Ranking variants of a minibinder against a SnoaL-like protein

The target is a SnoaL-like domain-containing protein from Actinomycetes, with this sequence: MTTELMEKAVRYLRRVESFDFPGMRAMCTHTATVWHNDGTGEQTIDENLEQLERMSGGGGAVALRYDITRQFQKPDEVLQQHVLHITLPDGSGAELPVAMYFRFRDGLIDRIEEYATMVRPEGGAVRDAG

The starting design is a minibinder of 70 residues: NPKKPLRAPNLIFFRVFLAMLRSGALNTEATKEIAIRLLRDAIAFARGKGADPEEIAQMERELEEAIAAQ

Here is the predicted structure of the unmutated complex.
């Protein structure tokens, strides 16, 4: 059993860090979908990438970094745990612990499920103490 | 199921940026302006996708309150 799919999952996230939207899209099937644990339902991969581009200010407003902590693989699936670090230009930031599920078809990402919560913003007062 | 996870858009960045704005963690006026723009864009995106109007109204209130507190 190879580690190829786990390496692809990491590569996808490195392309997110560099805001390589065409490179991210190229790793996905035509019909790939994304789901988040916030009740908003399903997105196509194109909708998800559009949202990410706007939320990141086209890649100029935020810095993203994924610190991968664990990965598990089945023949066509990867389950990964990581911490997403979000940083704004003045150095303020936040950390989000995330579990992320990838399903592959023919070596391409066909589905992503993101299970994220927010933790305290870095460099600032705690917002979720309450 | 109308009570299962809130239909608020997946706006992890919305929640992060709102928390940063509320906390006073944003160090410059320029960075505050960026966060506010991103929050407004997130709300507009969610509205365009047909998110629940009550959820949109709540997001707008939270943003307005955070701006007023600056």
């Amino acid at each position: 059993m190879t580690t190829e799919l786990m390496e692809k999952a990491v590569r996808y996230l490195r392309r997110v860090e560099s805001f390589d939207f065409p490179g991210m899209r190229a790793m996905c099937t035509h019909t790939a979908t994304v789901w988040h644990n916030d009740g908003t339902g399903e997105q196509t991969i194109d909708e998800n990438l559009e949202q990410l581009e706007r939320m990141s200010g086209g890649g100029g407003a935020v810095a993203l970094r994924y610190d991968i902590t664990r990965q598990f693989q089945k023949p066509d699936e990867v389950l990964q745990q990581h911490v997403l670090h979000i940083t704004l230009p003045d150095g303020s930031g936040a950390e989000l612990p995330v579990a992320m599920y990838f399903r592959f078809r023919d070596g391409l990402i066909d589905r992503i499920e993101e299970y994220a919560t927010m933790v305290r913003p870095e460099g600032g007062a705690v917002r979720d103490a309450g | 199921n109308p009570k299962k996870p809130l239909r608020a858009p997946n706006l992890i960045f919305f929640r992060v940026f709102l928390a940063m704005l509320r906390s006073g963690a944003l160090n410059t006026e320029a960075t505050k302006e960026i966060a506010i723009r991103l929050l407004r864009d997130a709300i507009a995106f969610a509205r365009g996708k047909g998110a629940d109007p009550e959820e949109i109204a709540q997001m707008e209130r939270e943003l307005e309150e955070a701006i007023a507190a600056q």

All the structures and outcomes described here are computed predictions, and none is a laboratory measurement.

The site on the target combines a hydrophobic surface, including L52, M55, V62, L64, I86, L88, L96 and M118, with polar residues such as H36, E47, E50, Q51, R54 and D90. The binder lays its first helix across the hydrophobic part using I12, F13, V16, F17, A19 and M20. Just before that helix, binder loop residue N10 hydrogen-bonds to the target, and the second helix contributes T31, I34 and F45. Each mutant is made from and compared with the current lead, which at first is the starting design. Changes always refer to the binder.

1. T31Y/L38E is predicted to bind more weakly than the current lead. In the binder's second helix, T31 rests against target L88 and D90, while L38 grazes target M55 and V62. The mutant cannot be placed reliably. Tyrosine may be too bulky, or glutamate may be costly beside nonpolar side chains, but the two effects cannot be separated. Neither change is kept.

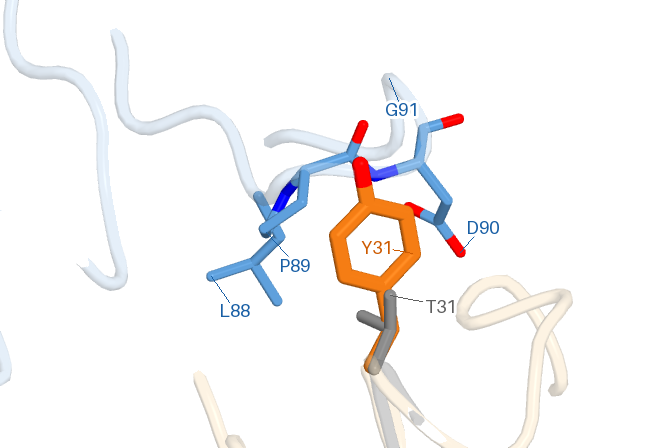
T31Y is overlaid on the earlier design's pose near target L88, P89 and D90, with the old side chain gray, the new one orange and target residues blue. Only one of the repeated predictions is pictured each time, with dashes for its possible hydrogen bonds; the text follows the consensus of the predictions, so the two can differ.

2. N10I/M20G ranks worse and is dropped. In the lead, binder N10 hydrogen-bonds to target H36, and binder M20, in the first helix, lies against target L88 and G93. Isoleucine has no polar group and glycine has no side chain, so either change could matter. The mutant yields no dependable structure to check this against.

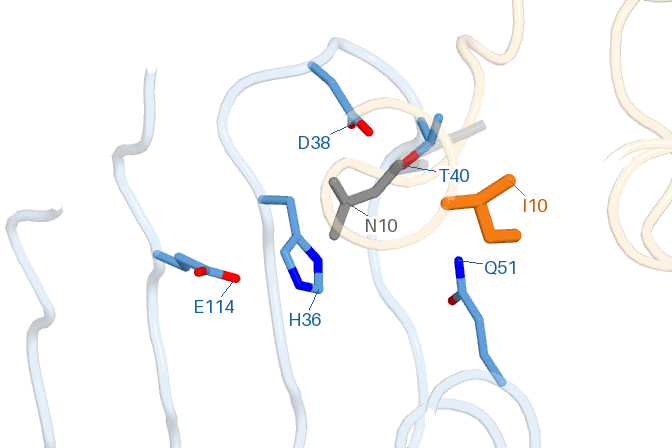
N10I is overlaid on the earlier design's pose near target H36, D38 and Q51.

3. F45Q/K49Y is predicted to be harmless, with no clear gain. In the second helix, binder F45 lies against target E50, Q51 and R54, and glutamine retains the latter two. Binder K49 only brushes target E47, whereas tyrosine packs against target E47, E50 and Q51 and hydrogen-bonds to E50 and the E47 backbone. Elsewhere, binder A8 and A19 gain contacts with target Q43 and P121, respectively. Gains and losses may cancel, and the lead stays.

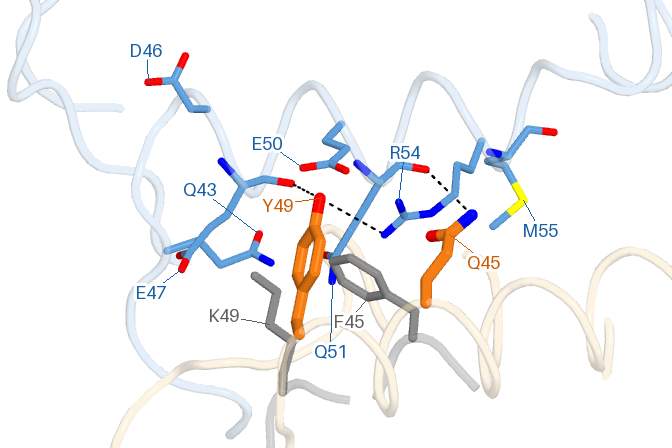
F45Q/K49Y is shown with target E47, E50, Q51 and R54.

4. P9A/N10F ranks about level with the current lead. Binder position 9, in the loop, trades a faint contact with target T40 for packing against target Q51. Phenylalanine at position 10 gives up the hydrogen bonds to target H36 and Q51 and leans on target M55, while binder R15 settles against target M118. New nonpolar contact plausibly makes up for the lost polar bonds. The pair is not carried forward.

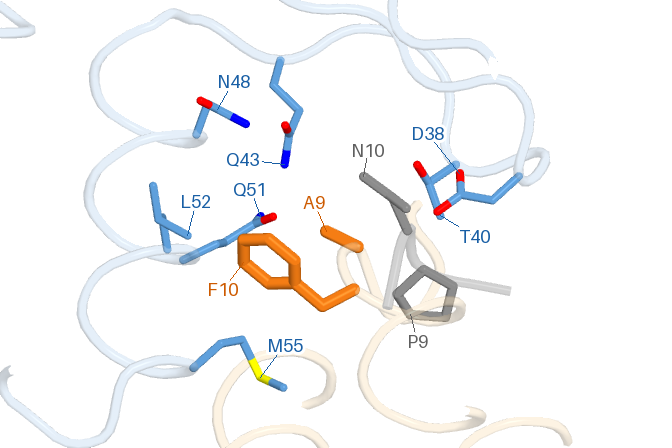
P9A/N10F is shown with target T40, Q51, L52 and M55.

5. P9K/N10Q is predicted to be harmful and is set aside. No trustworthy pose emerges. Glutamine keeps the amide of binder N10 but holds it farther out, which may spoil the bond to target H36. Replacing proline with lysine could also loosen the loop near target T40.

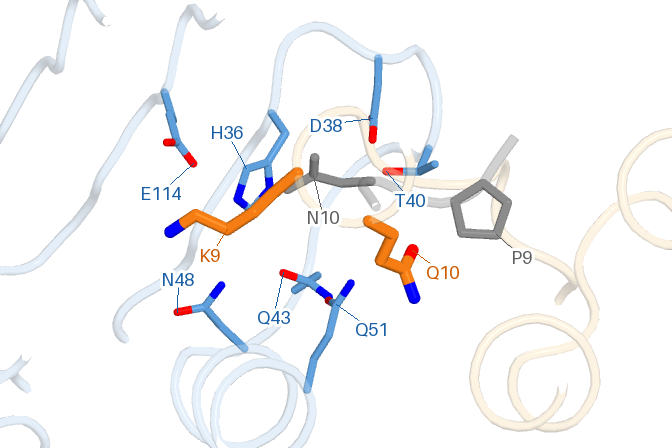
P9K/N10Q is overlaid on the earlier design's pose near target H36, T40 and Q51.

6. With M20Y alone, the binder is predicted to bind more weakly, so methionine stays. Its flexible side chain fits against target L88 and G93, where a rigid, wider ring may not. This remains an inference, because the mutant's placement is uncertain.

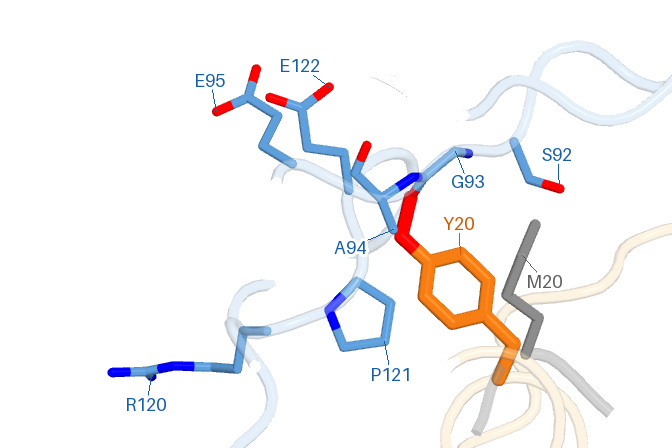
M20Y is shown with target S92, G93, A94 and P121.

7. R15K leaves the ranking essentially unchanged. At this position in the first helix, arginine and lysine both just skim target M118. Exchanging one long, positive side chain for another appears to matter little at such a marginal contact, and the lead keeps arginine.

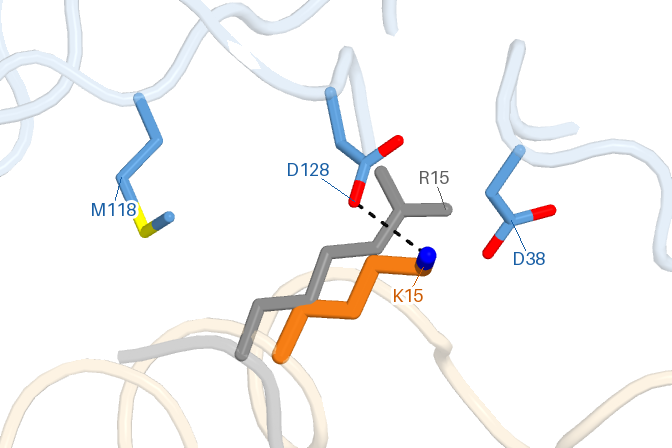
R15K is shown with target D38, M118 and D128.

8. N10A ranks worse and is not kept. Alanine removes the amide that bonds to target H36, and the binder no longer has a well-defined pose. Together with mutant 4, this suggests that position 10 needs to supply a real contact. Phenylalanine, alongside P9A, finds an alternative on target M55, which alanine is probably too short to match.

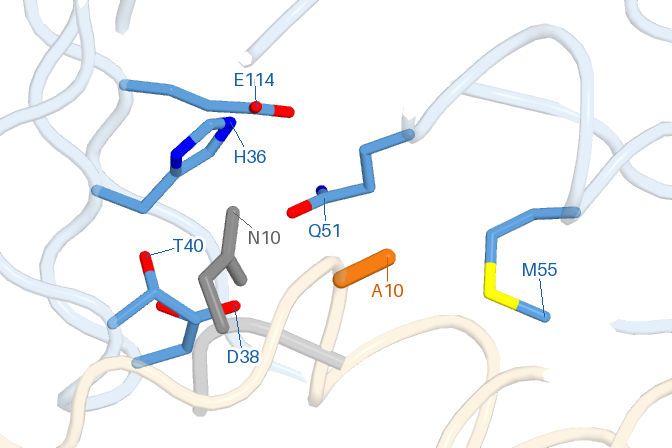
N10A is shown with target H36, Q51 and M55.

9. For I12L/M20Q, the prediction is weaker binding, and the lead stands. Binder I12, in the first helix, sits against target A116, and leucine keeps its hydrophobicity but moves the branch point. Glutamine is about as long as methionine but would put a polar tip beside target L88. Either could disturb the fit, and the modelled complex is too uncertain to say which.

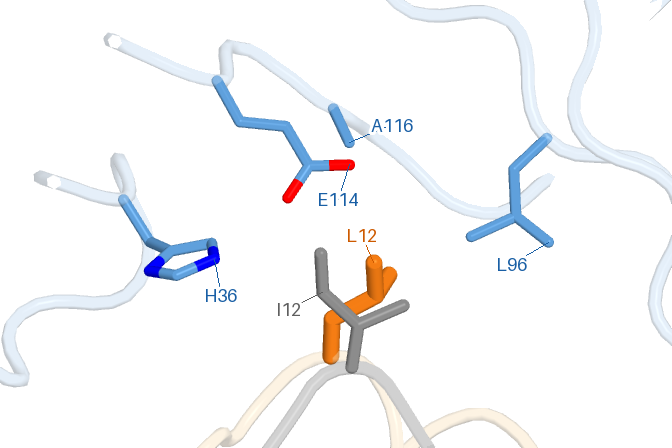
I12L is shown with target H36, L96 and A116.

10. N10D/R15M is predicted to be harmful and is discarded. There is no reliable pose from which to read new contacts. Aspartate resembles asparagine in shape, but it loses a hydrogen-bond donor beside target H36 and brings negative charge toward target D38 and E114. That seems a likelier cause than altering binder R15's slight contact with target M118, though the pair does not prove it.

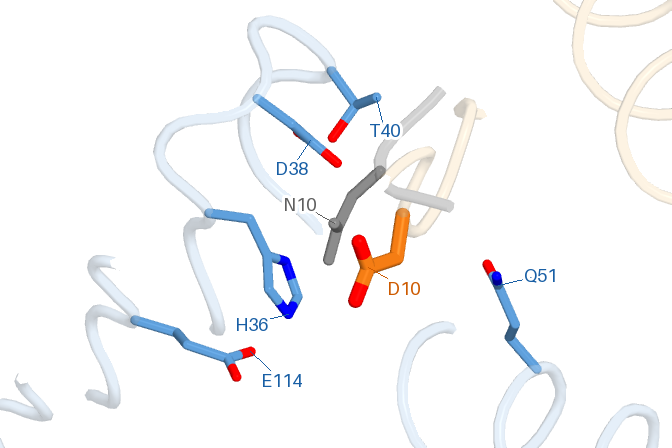
N10D is shown with target H36, D38 and E114.

11. M20T/A42I also ranks worse, leaving the lead in place. Threonine may be too short to reproduce methionine's packing against target L88 and G93. Binder A42, in the second helix, only just reaches target M55, and isoleucine could crowd it. Both new residues are also beta-branched, which helices tend to disfavor. With the mutant's position unresolved, these remain possibilities.

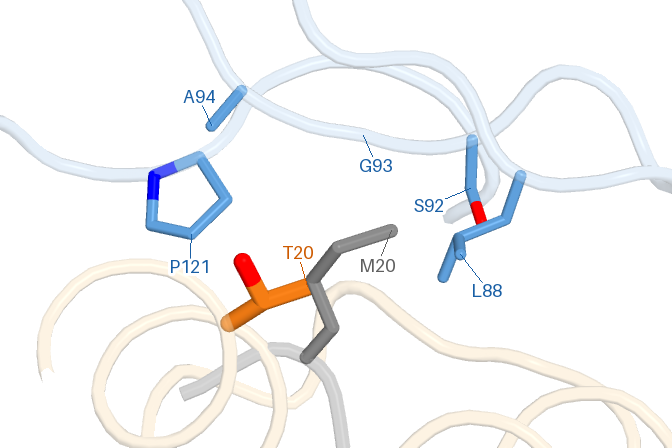
M20T is shown with target L88, G93 and A94.

12. S23E/E55R is predicted to bind far more tightly and becomes the current lead. Neither original residue has a steady contact with the target. Now binder E23, in the first helix, packs against target P121, and binder R55, in the third, lightly touches target G39 and T40. Hydrogen bonds also appear elsewhere, from binder N10 to target Q43 and Q51, and a backbone bond between binder N27 and target S92. The direct contacts look modest for so large a gain, so the binder may be seating better as a whole. Neither change can be credited alone.

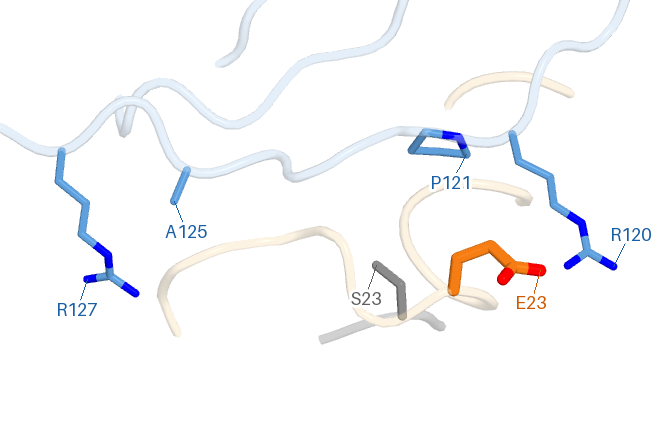
S23E is shown with target R120, P121 and R127.

13. G48E is predicted to be helpful and joins S23E/E55R in the current lead. Glycine at this position in the second helix makes no lasting contact, whereas glutamate forms a salt bridge with target R54. Binder L38 also gains packing against target V62, although binder V16 loses target M118, and binder M20 and A25 lose target P121. The new charge pair probably explains the gain, perhaps aided by glutamate's greater preference for helices.

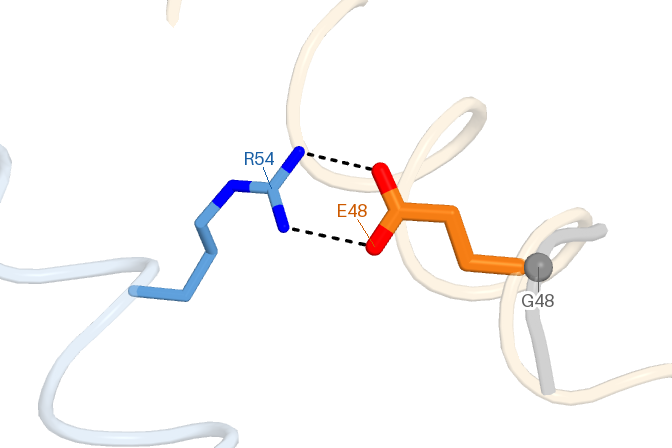
G48E is shown with target R54.

14. F17N/L26H ranks far worse and is rejected. In the lead, binder F17 extends from the first helix onto target M55, V62 and I86, while binder loop residue L26 merely brushes target L88, D90 and S92. The mutant has no convincing pose. Placing a small polar amide on that hydrophobic patch is the likely problem, although the histidine may contribute.

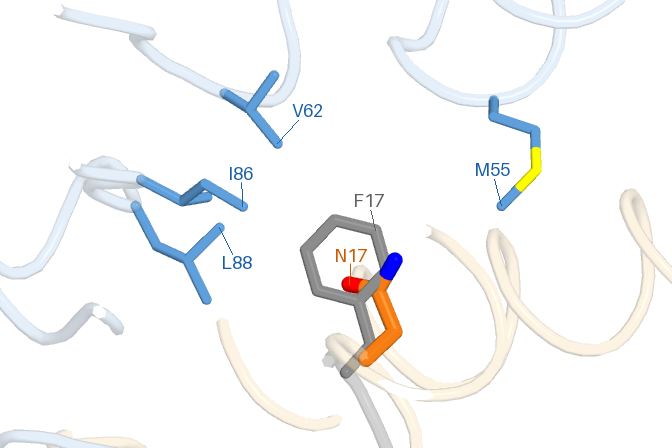
F17N is shown with target M55, V62, I86 and L88.

15. R7T/T28R is predicted to bind much more weakly, so the lead is unchanged. Both positions lie in binder loops. Threonine at position 7 loses the salt bridge to target E47 and scarcely reaches target E42. Arginine at position 28 still touches target D90 but loses the side-chain and backbone hydrogen bonds to it. The bonds from binder N10 to target Q43 and from binder N27 to target S92 disappear too. Some new packing along the first helix apparently cannot offset these polar losses.

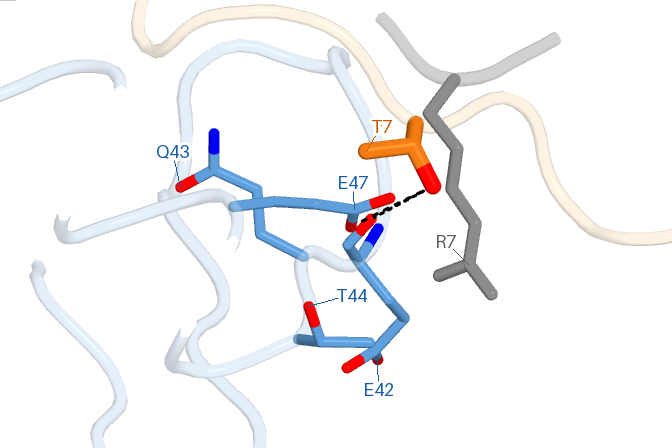
R7T is shown with target E42, Q43 and E47.

16. N27L is predicted to be harmless but brings no advantage, and it is not adopted. In its loop, binder N27 hydrogen-bonds to target D90 and S92, which leucine only grazes. Binder M20 gains contact with target L88, while binder F17 loses target I86. The contacts do not readily explain the level result, though hydrogen bonds that compete with water may be worth little.

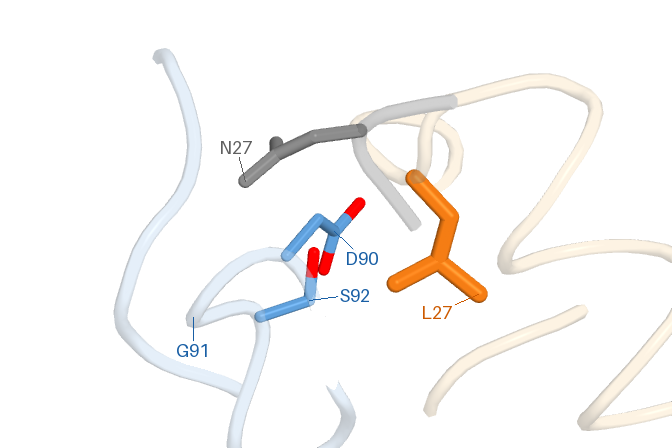
N27L is shown with target D90, G91 and S92.

The best design overall is mutant 13, which carries S23E/G48E/E55R, ranks far better than the start and has a confidently predicted interface. Its sequence is: NPKKPLRAPNLIFFRVFLAMLREGALNTEATKEIAIRLLRDAIAFAREKGADPERIAQMERELEEAIAAQ

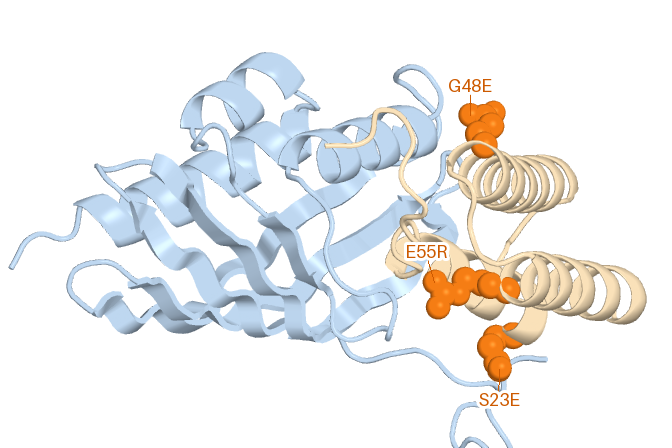
The whole final complex is shown with the target pale blue, the binder pale orange and the side chains of S23E/G48E/E55R as orange spheres.

For this target, the predictions favor a hydrophobic face on the binder's first helix, with F13, V16 and F17 covering target L52, M55, V62, L64, I86 and L96. The case for F13 and V16 rests on modelled contacts alone, since neither is varied. Binder position 20 appears to suit flexible, nonpolar methionine: every mutant replacing it ranks worse, although only tyrosine is tested alone. At binder position 10, asparagine engages target H36, Q43 and Q51, and the only replacement that holds level is phenylalanine paired with P9A.

Around this core, the predictions favor complementary polar side chains: glutamate at binder position 48 facing target R54, and the binder pair E23 and R55 beside target P121 and T40. They also favor keeping binder R7 opposite target E47 and binder T28 bonded to target D90, judged as a pair. Binder positions 15 and 27, and 45 with 49, tolerate some variation. The things to avoid, with less certainty where changes come in pairs, are polar or shortened side chains on the hydrophobic face, a bulky ring at position 20, alanine at position 10, and the joint loss of the loop contacts to target E47 and D90.